Side-chain swaps in a nanobody against a YopX domain protein

The target is a YopX protein domain-containing protein.

Target sequence: MKNYKAWDKVNKEIVDISFIDFKNKAIVSNYWRYGNSKLLSFEDVDFIECTNMRDRDGSLIYDGDILRFEDKLGTYYSYVYQEPSGEWKVDGLSLYDYSPILEKVGNKFENHNLLKESN

Starting nanobody, numbered sequentially along the chain: QVQLQESGGGLVQAGGSLRLSCATSTHLSSINVMAWFRQAPGKEREFVAVLNLGSGSTDYANSVKNRFTISRDNAKNTVYLQMNSLKPEDTAVYYCAATNARRLFEKDQYYLNWGQGTQVTVSS

Predicted starting complex, target first:
Amino acid sequence: MKNYKAWDKVNKEIVDISFIDFKNKAIVSNYWRYGNSKLLSFEDVDFIECTNMRDRDGSLIYDGDILRFEDKLGTYYSYVYQEPSGEWKVDGLSLYDYSPILEKVGNKFENHNLLKESN
Amino acid sequence: QVQLQESGGGLVQAGGSLRLSCATSTHLSSINVMAWFRQAPGKEREFVAVLNLGSGSTDYANSVKNRFTISRDNAKNTVYLQMNSLKPEDTAVYYCAATNARRLFEKDQYYLNWGQGTQVTVSS
């Protein structure tokens, strides 16, 4: 089953989705937590799709997650993206083939600074 | 999956030369990068040489620079490692490897396809 997360564009944080209220065009985050439910309208979030693939440490990989590479010049970073065909890629490589040997270190929403250092 | 087969290993005196071959099951045009690694007994596998089959760019480990040359023959779907001025320290099993990455990776983890290896023994 695919899992989704949401990027809260207002508060600049990734949130888990407890459920989606299509009638009110909103998501609810932390619904099962005591006194900490968040209601976010669709216009204030971006949905983040799970790839259903795992990194070398067993962590699930989501769209926009940052994976670490190392070449002779040092460490660099690239983010996960989906081609129009639906195939998941990172650094131009098949995520299916490479995710088991790569380490997830962040995501492009919270950690965009890592991508600037790679350029 | 591309299949790789090394050949050309053997016993050679120090100061001698050998040429290793790595035959591929597909046209070299379908492969982006090929590399040679080696592993001596009790040691980790180490980088030797790498060739970008598109651009022709190469790189070498410092320990073999100016003594070893990586090259290719597209008609034979083969990549070579010419090893000159061999030293006892070059004794190892030599492996060829291939990746569809476009970078000259020196870490073996980025290579998804490997040969079985060929033994090179350099006697003093």
């Amino acid at each position: 089953m695919k899992n989704y997360k949401a990027w809260d564009k207002v508060n600049k944080e990734i949130v888990d989705i407890s459920f989606i209220d299509f009638k009110n065009k909103a998501i609810v985050s932390n619904y099962w937590r005591y006194g900490n439910s968040k209601l976010l309208s669709f216009e204030d979030v971006d949905f983040i799709e799970c790839t259903n693939m795992r990194d070398r440490d067993g962590s699930l990989i989501y769209d926009g997650d940052i994976l670490r590479f190392e070449d002779k010049l040092g460490t660099y970073y690239s983010y996960v993206y989906q081609e129009p065909s639906g195939e998941w890629k990172v650094d131009g490589l098949s995520l299916y083939d490479y995710s088991p040997i790569l380490e997830k270190v962040g995501n492009k929403f919270e950690n965009h600074n890592l991508l600037k250092e790679s350029n | 999956q591309v299949q790789l087969q090394e050949s050309g290993g053997g016993l050679v005196q120090a100061g001698g030369s050998l040429r290793l071959s790595c035959a591929t099951s597909t046209h070299l045009s379908s492969i982006n990068v090929m590399a040679w690694f080696r592993q001596a007994p009790g040691k980790e596998r180490e980088f030797v040489a790498v060739l970008n089959l598109g651009s022709g760019s190469t790189d070498y480990a410092n320990s073999v620079k100016n003594r070893f040359t990586i090259s290719r023959d597209n008609a034979k779907n083969t990549v070579y490692l010419q090893m000159n001025s061999l030293k006892p320290e070059d004794t190892a099993v030599y492996y060829c490897a291939a990746t569809n990455a476009r970078r000259l990776f020196e870490k073996d983890q980025y290579y998804l396809n490997w040969g079985q290896g060929t033994q090179v023994t350099v006697s003093s």

Every structure and change in binding described here is computed, not measured.

Once Glu106Gln is adopted in the binder's CDR3 loop, the nanobody is predicted to bind more tightly. Glu106 rests against target Lys72, while Gln106 also reaches target Leu73 and makes a backbone hydrogen bond to target Asp71. Removing a negative charge near that aspartate may help the loop settle. Binder Arg102 and Lys107 gain backbone hydrogen bonds to the target, though the losses include binder Asp59's salt bridge to target Lys72. This mutant becomes the reference, the best design so far, on which swaps are made and judged.

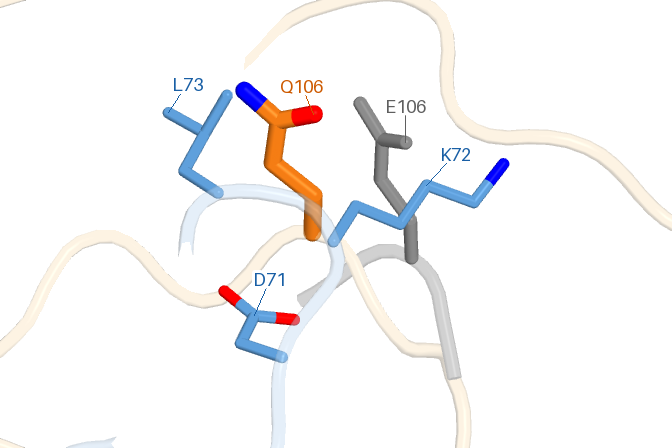
Glu106Gln, with the old side chain gray, the new one orange, and target Asp71, Lys72 and Leu73 blue. In every panel, a dashed line is a polar contact in that particular model; the text follows the consensus of the predictions, so the two can differ.

Arg102Glu/Tyr111His leaves the predicted hold on the target far looser than the reference's. Binder Arg102 lies against target Asp91, bonding to it through the backbone, while binder Tyr111 only grazes target Tyr98. The mutant has no reliable placement. Repulsion between the new glutamate and target Asp91 is plausible, but the swaps' effects cannot be separated.

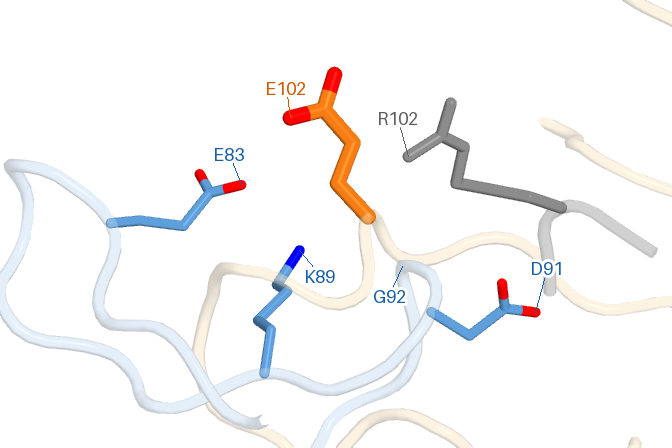
Arg102Glu laid onto the reference pose, with target Glu83, Lys89, Asp91 and Gly92.

The Arg102His mutant looks, in prediction, like neither a better nor a worse binder than the reference. Histidine keeps the backbone hydrogen bonds to target Asp91 and adds contact with target Gly92. This suggests that the main chain does much of the work here. Arginine stays.

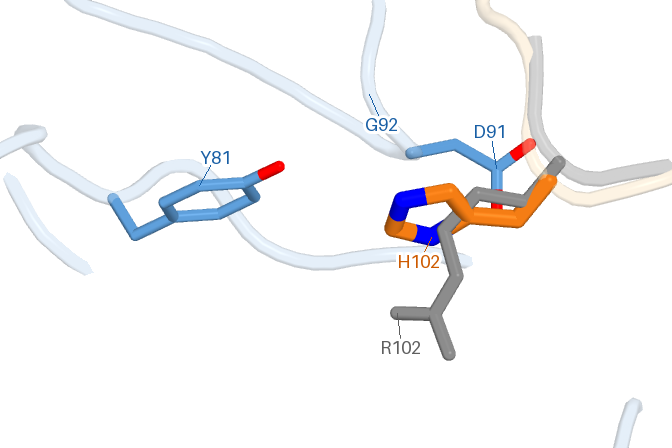
Arg102His beside target Tyr81, Asp91 and Gly92.

With Phe105Arg in place, the nanobody is expected to bind far more loosely. Phe105 sits against target Phe69 and Asp71, and with arginine no dependable pose emerges. A flexible, charged side chain apparently cannot replace the nonpolar ring, even with acidic target residues nearby.

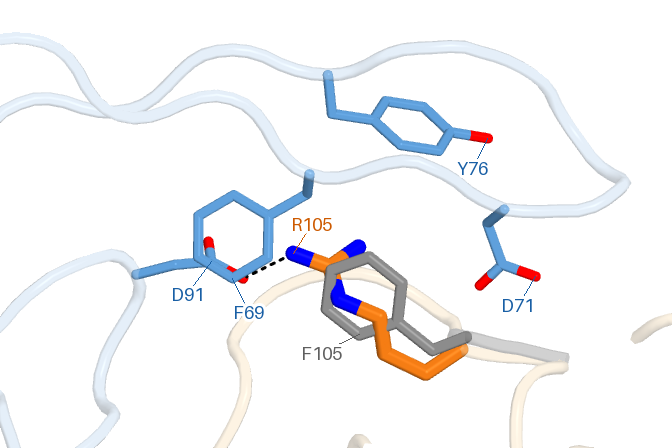
Phe105Arg among target Phe69, Asp71, Tyr76 and Asp91.

Leu104Pro/Phe105Trp loosens the modelled hold relative to the reference. Proline gives up leucine's faint touch on target Asp71. Tryptophan keeps phenylalanine's contacts, reaches target Tyr76 and hydrogen-bonds to target Asp91. However, binder Gln106 and Lys107 both lose contact with target Lys72, and Lys107 loses its backbone bond to target Asp71. Either the bulkier ring or the rigid proline may displace the neighboring stretch of loop.

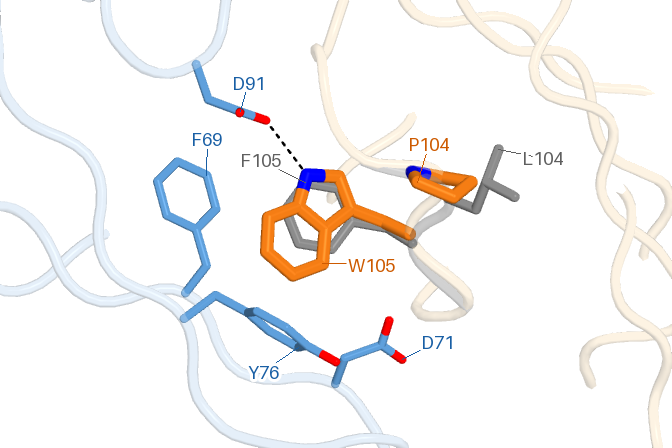
Leu104Pro/Phe105Trp with target Phe69, Asp71, Tyr76 and Asp91.

Phe105Ile/Leu112Phe is predicted to make a far worse binder than the reference. The original residues meet separate target patches, Phe69 and Asp71 for position 105, and Asp97 and Tyr98 for position 112. The mutant cannot be placed with confidence. Both replacements are hydrophobic, so that property alone seems insufficient.

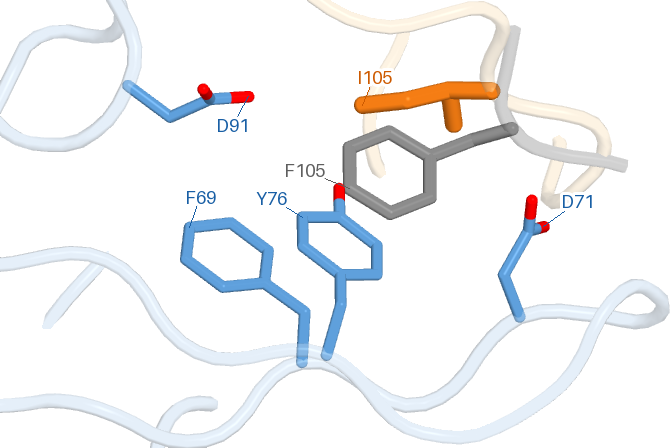
Phe105Ile near target Phe69, Asp71, Tyr76 and Asp91.

Once Leu112Val is introduced, computed binding is far looser. Leucine leans on target Asp97 and Tyr98, whereas the valine mutant finds no trustworthy pose. Valine is shorter and branches closer to the backbone, which might disturb the loop, but the contacts do not establish a cause.

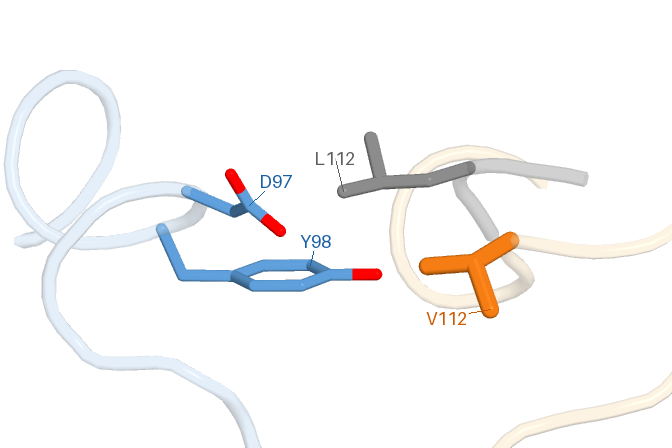
Leu112Val beside target Asp97 and Tyr98.

Arg103Gln leaves the predicted hold about as it is in the reference. Both side chains lie against target Tyr76, and a hydrogen bond to target Ser118 gives way to a backbone bond to target Asp91. The positive charge appears dispensable, though the reference keeps its arginine.

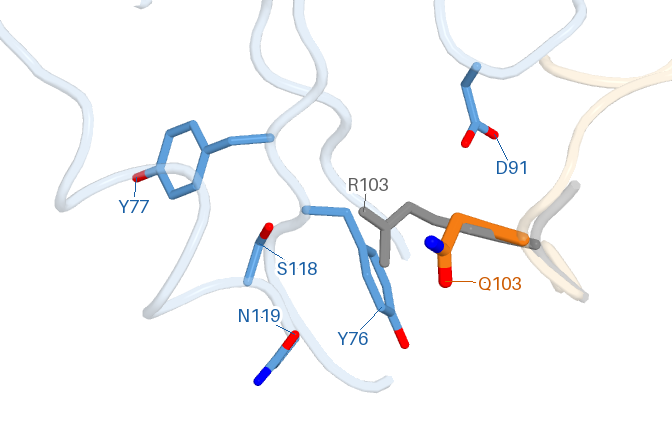
Arg103Gln with target Tyr76, Tyr77, Asp91, Ser118 and Asn119.

The Arg102Lys/Tyr110Ile mutant looks like a far worse binder than the reference when modelled. Its pose is uncertain. Lysine preserves the charge next to target Asp91, but isoleucine removes a ring that contacts target Phe69 and Glu70, along with the hydroxyl that bonds to Glu70's backbone. Losing tyrosine is the likelier cause, although neither swap is tested alone.

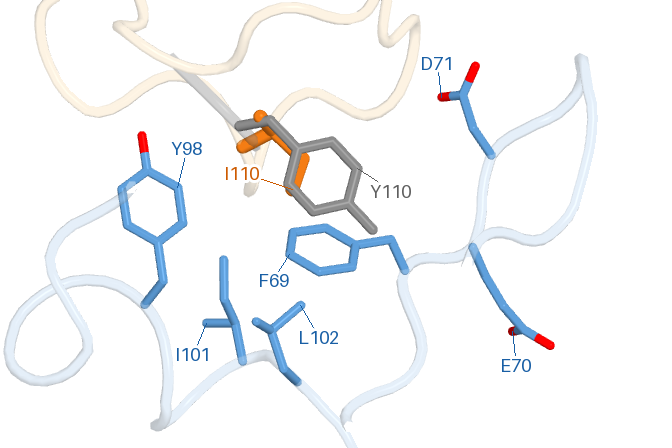
Tyr110Ile among target Phe69, Glu70, Asp71 and Tyr98.

With Val33Asn/Lys107Ser adopted, the nanobody is predicted to bind more tightly. Binder position 33, in CDR1, has no lasting target contact before or after. Serine keeps lysine's contact and backbone bond with target Asp71 while letting go of target Glu70 and Lys72, and binder Gln109 gains a hydrogen bond to target Glu70's backbone. A smaller side chain may let the loop seat better, but neither swap can be credited alone. This mutant becomes the reference.

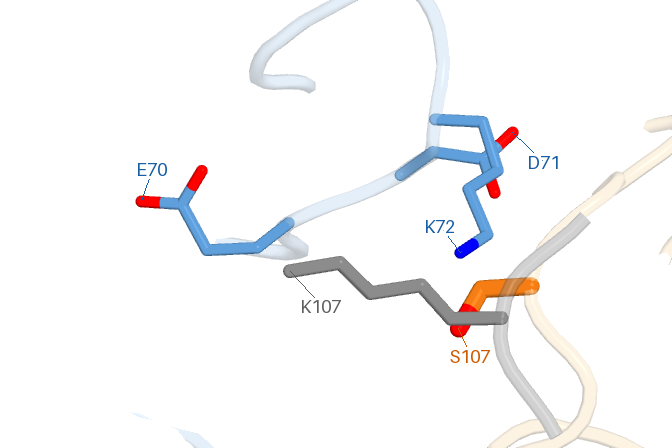
Lys107Ser beside target Glu70, Asp71 and Lys72.

Ala101Met/Phe105Tyr leaves the computed hold far looser than the reference's. Ala101 nestles against target Leu93, and Phe105 against target Phe69 and Asp71. No convincing pose is found for the mutant. Methionine's length or tyrosine's added hydroxyl could be hard to accommodate.

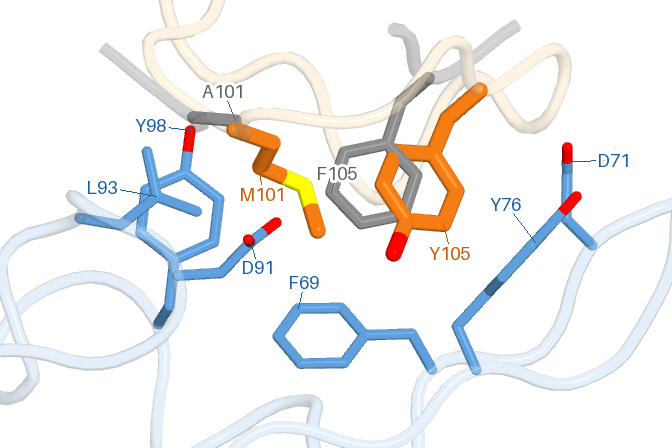
Ala101Met/Phe105Tyr with target Phe69, Asp71, Tyr76, Asp91, Leu93 and Tyr98.

Tyr110Gln/Leu112Val is expected to give a far worse binder than the reference. Tyr110 touches target Phe69, Glu70 and Tyr98, and Leu112 touches target Asp97 and Tyr98. The mutant's placement is unresolved. Since Leu112Val is already damaging alone in the previous reference, this says little about glutamine at 110.

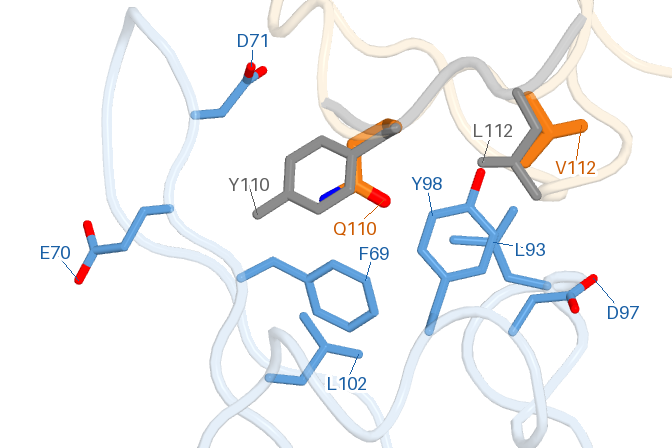
Tyr110Gln/Leu112Val laid onto the reference pose, with target Phe69, Glu70, Asp97 and Tyr98.

Once Asn100Pro/Leu112Gly is introduced, modelled binding is tighter. Asn100 only brushes target Asp91, Gly92 and Leu93, whereas proline sits firmly against the latter two and may stiffen the loop. Glycine retains just a faint touch on target Tyr98, and binder Tyr110 loses its backbone bond to that residue. Leucine's contacts are therefore dispensable in this pairing, hinting that valine's problem is shape, or that proline compensates here. Both swaps enter the reference.

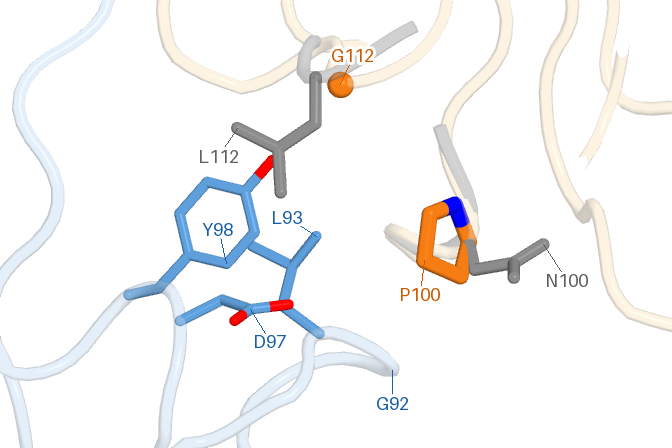
Asn100Pro/Leu112Gly with target Gly92, Leu93, Asp97 and Tyr98.

Phe105Gln leaves the predicted grip far looser than the reference's. Glutamine hydrogen-bonds to target Tyr76, and binder Tyr110 regains its backbone bond to target Tyr98, but the ring's contacts with target Phe69 and Asp71 disappear. The added bonds apparently cannot repay that loss.

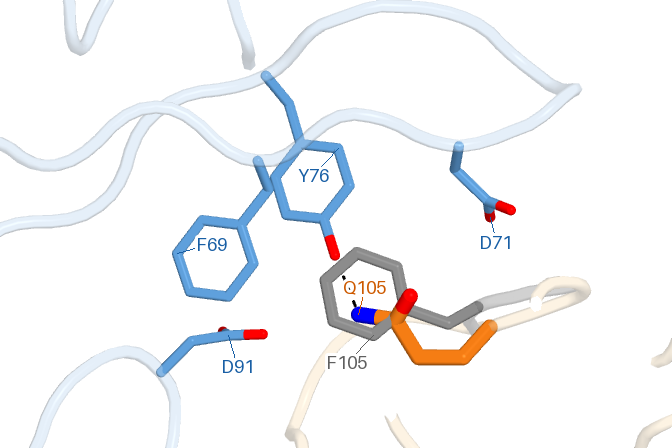
Phe105Gln among target Phe69, Asp71, Tyr76 and Asp91.

The Phe105Leu/Gln109Arg mutant looks, by computation, like a far worse binder than the reference. Leucine contacts target Asp71 and Tyr76 but misses Phe69. Arginine trades glutamine's bond to the backbone of target Glu70 for contact with target Ile101. Either loss could matter.

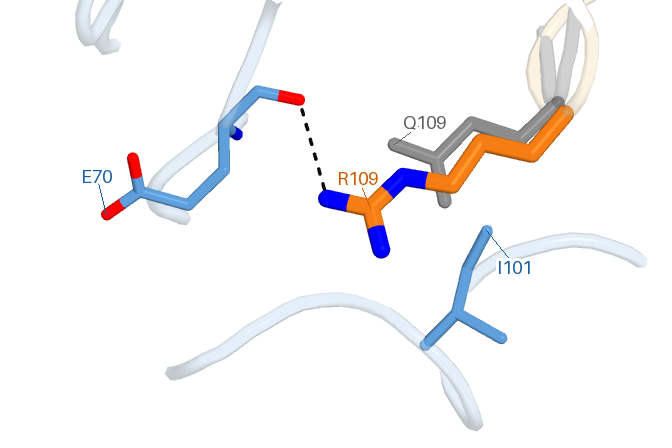
Gln109Arg beside target Glu70 and Ile101.

The best design overall is Val33Asn/Asn100Pro/Glu106Gln/Lys107Ser/Leu112Gly. It is predicted to bind far better than the starting nanobody, with a confidently modelled interface.

Final sequence: QVQLQESGGGLVQAGGSLRLSCATSTHLSSINNMAWFRQAPGKEREFVAVLNLGSGSTDYANSVKNRFTISRDNAKNTVYLQMNSLKPEDTAVYYCAATPARRLFQSDQYYGNWGQGTQVTVSS

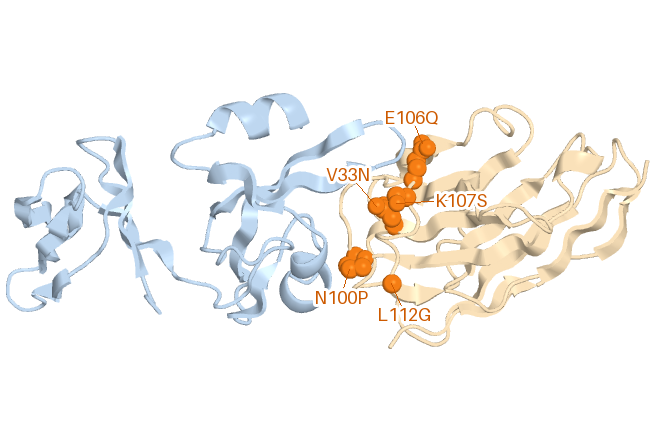
The whole final complex, with the target pale blue, the binder pale orange and side chains that differ from the start as orange spheres.

The predictions favor an interface carried by CDR3. The clearest preference is for phenylalanine at binder position 105, against target Phe69 and Asp71. Arginine and glutamine there are each very costly, and every paired swap involving it also fares worse. Binder Tyr110 seems worth keeping for its ring against target Phe69 and Tyr98 and its bond to target Glu70's backbone, though it is changed only in pairs.

Around these rings, the favored binder sets compact Pro100 and Ala101 against target Leu93, with Gly112 accompanying the proline. Neutral, polar Gln106, Ser107 and Gln109 line the target stretch from Glu70 to Leu73. Binder positions 102 and 103 bond to target Asp91 through their backbones and tolerate histidine and glutamine, respectively. The predictions argue against valine at binder position 112 and, more tentatively, against an acid at 102 or bulk at 101. They also discourage giving up aromatic contact with target Phe69 for an extra hydrogen bond.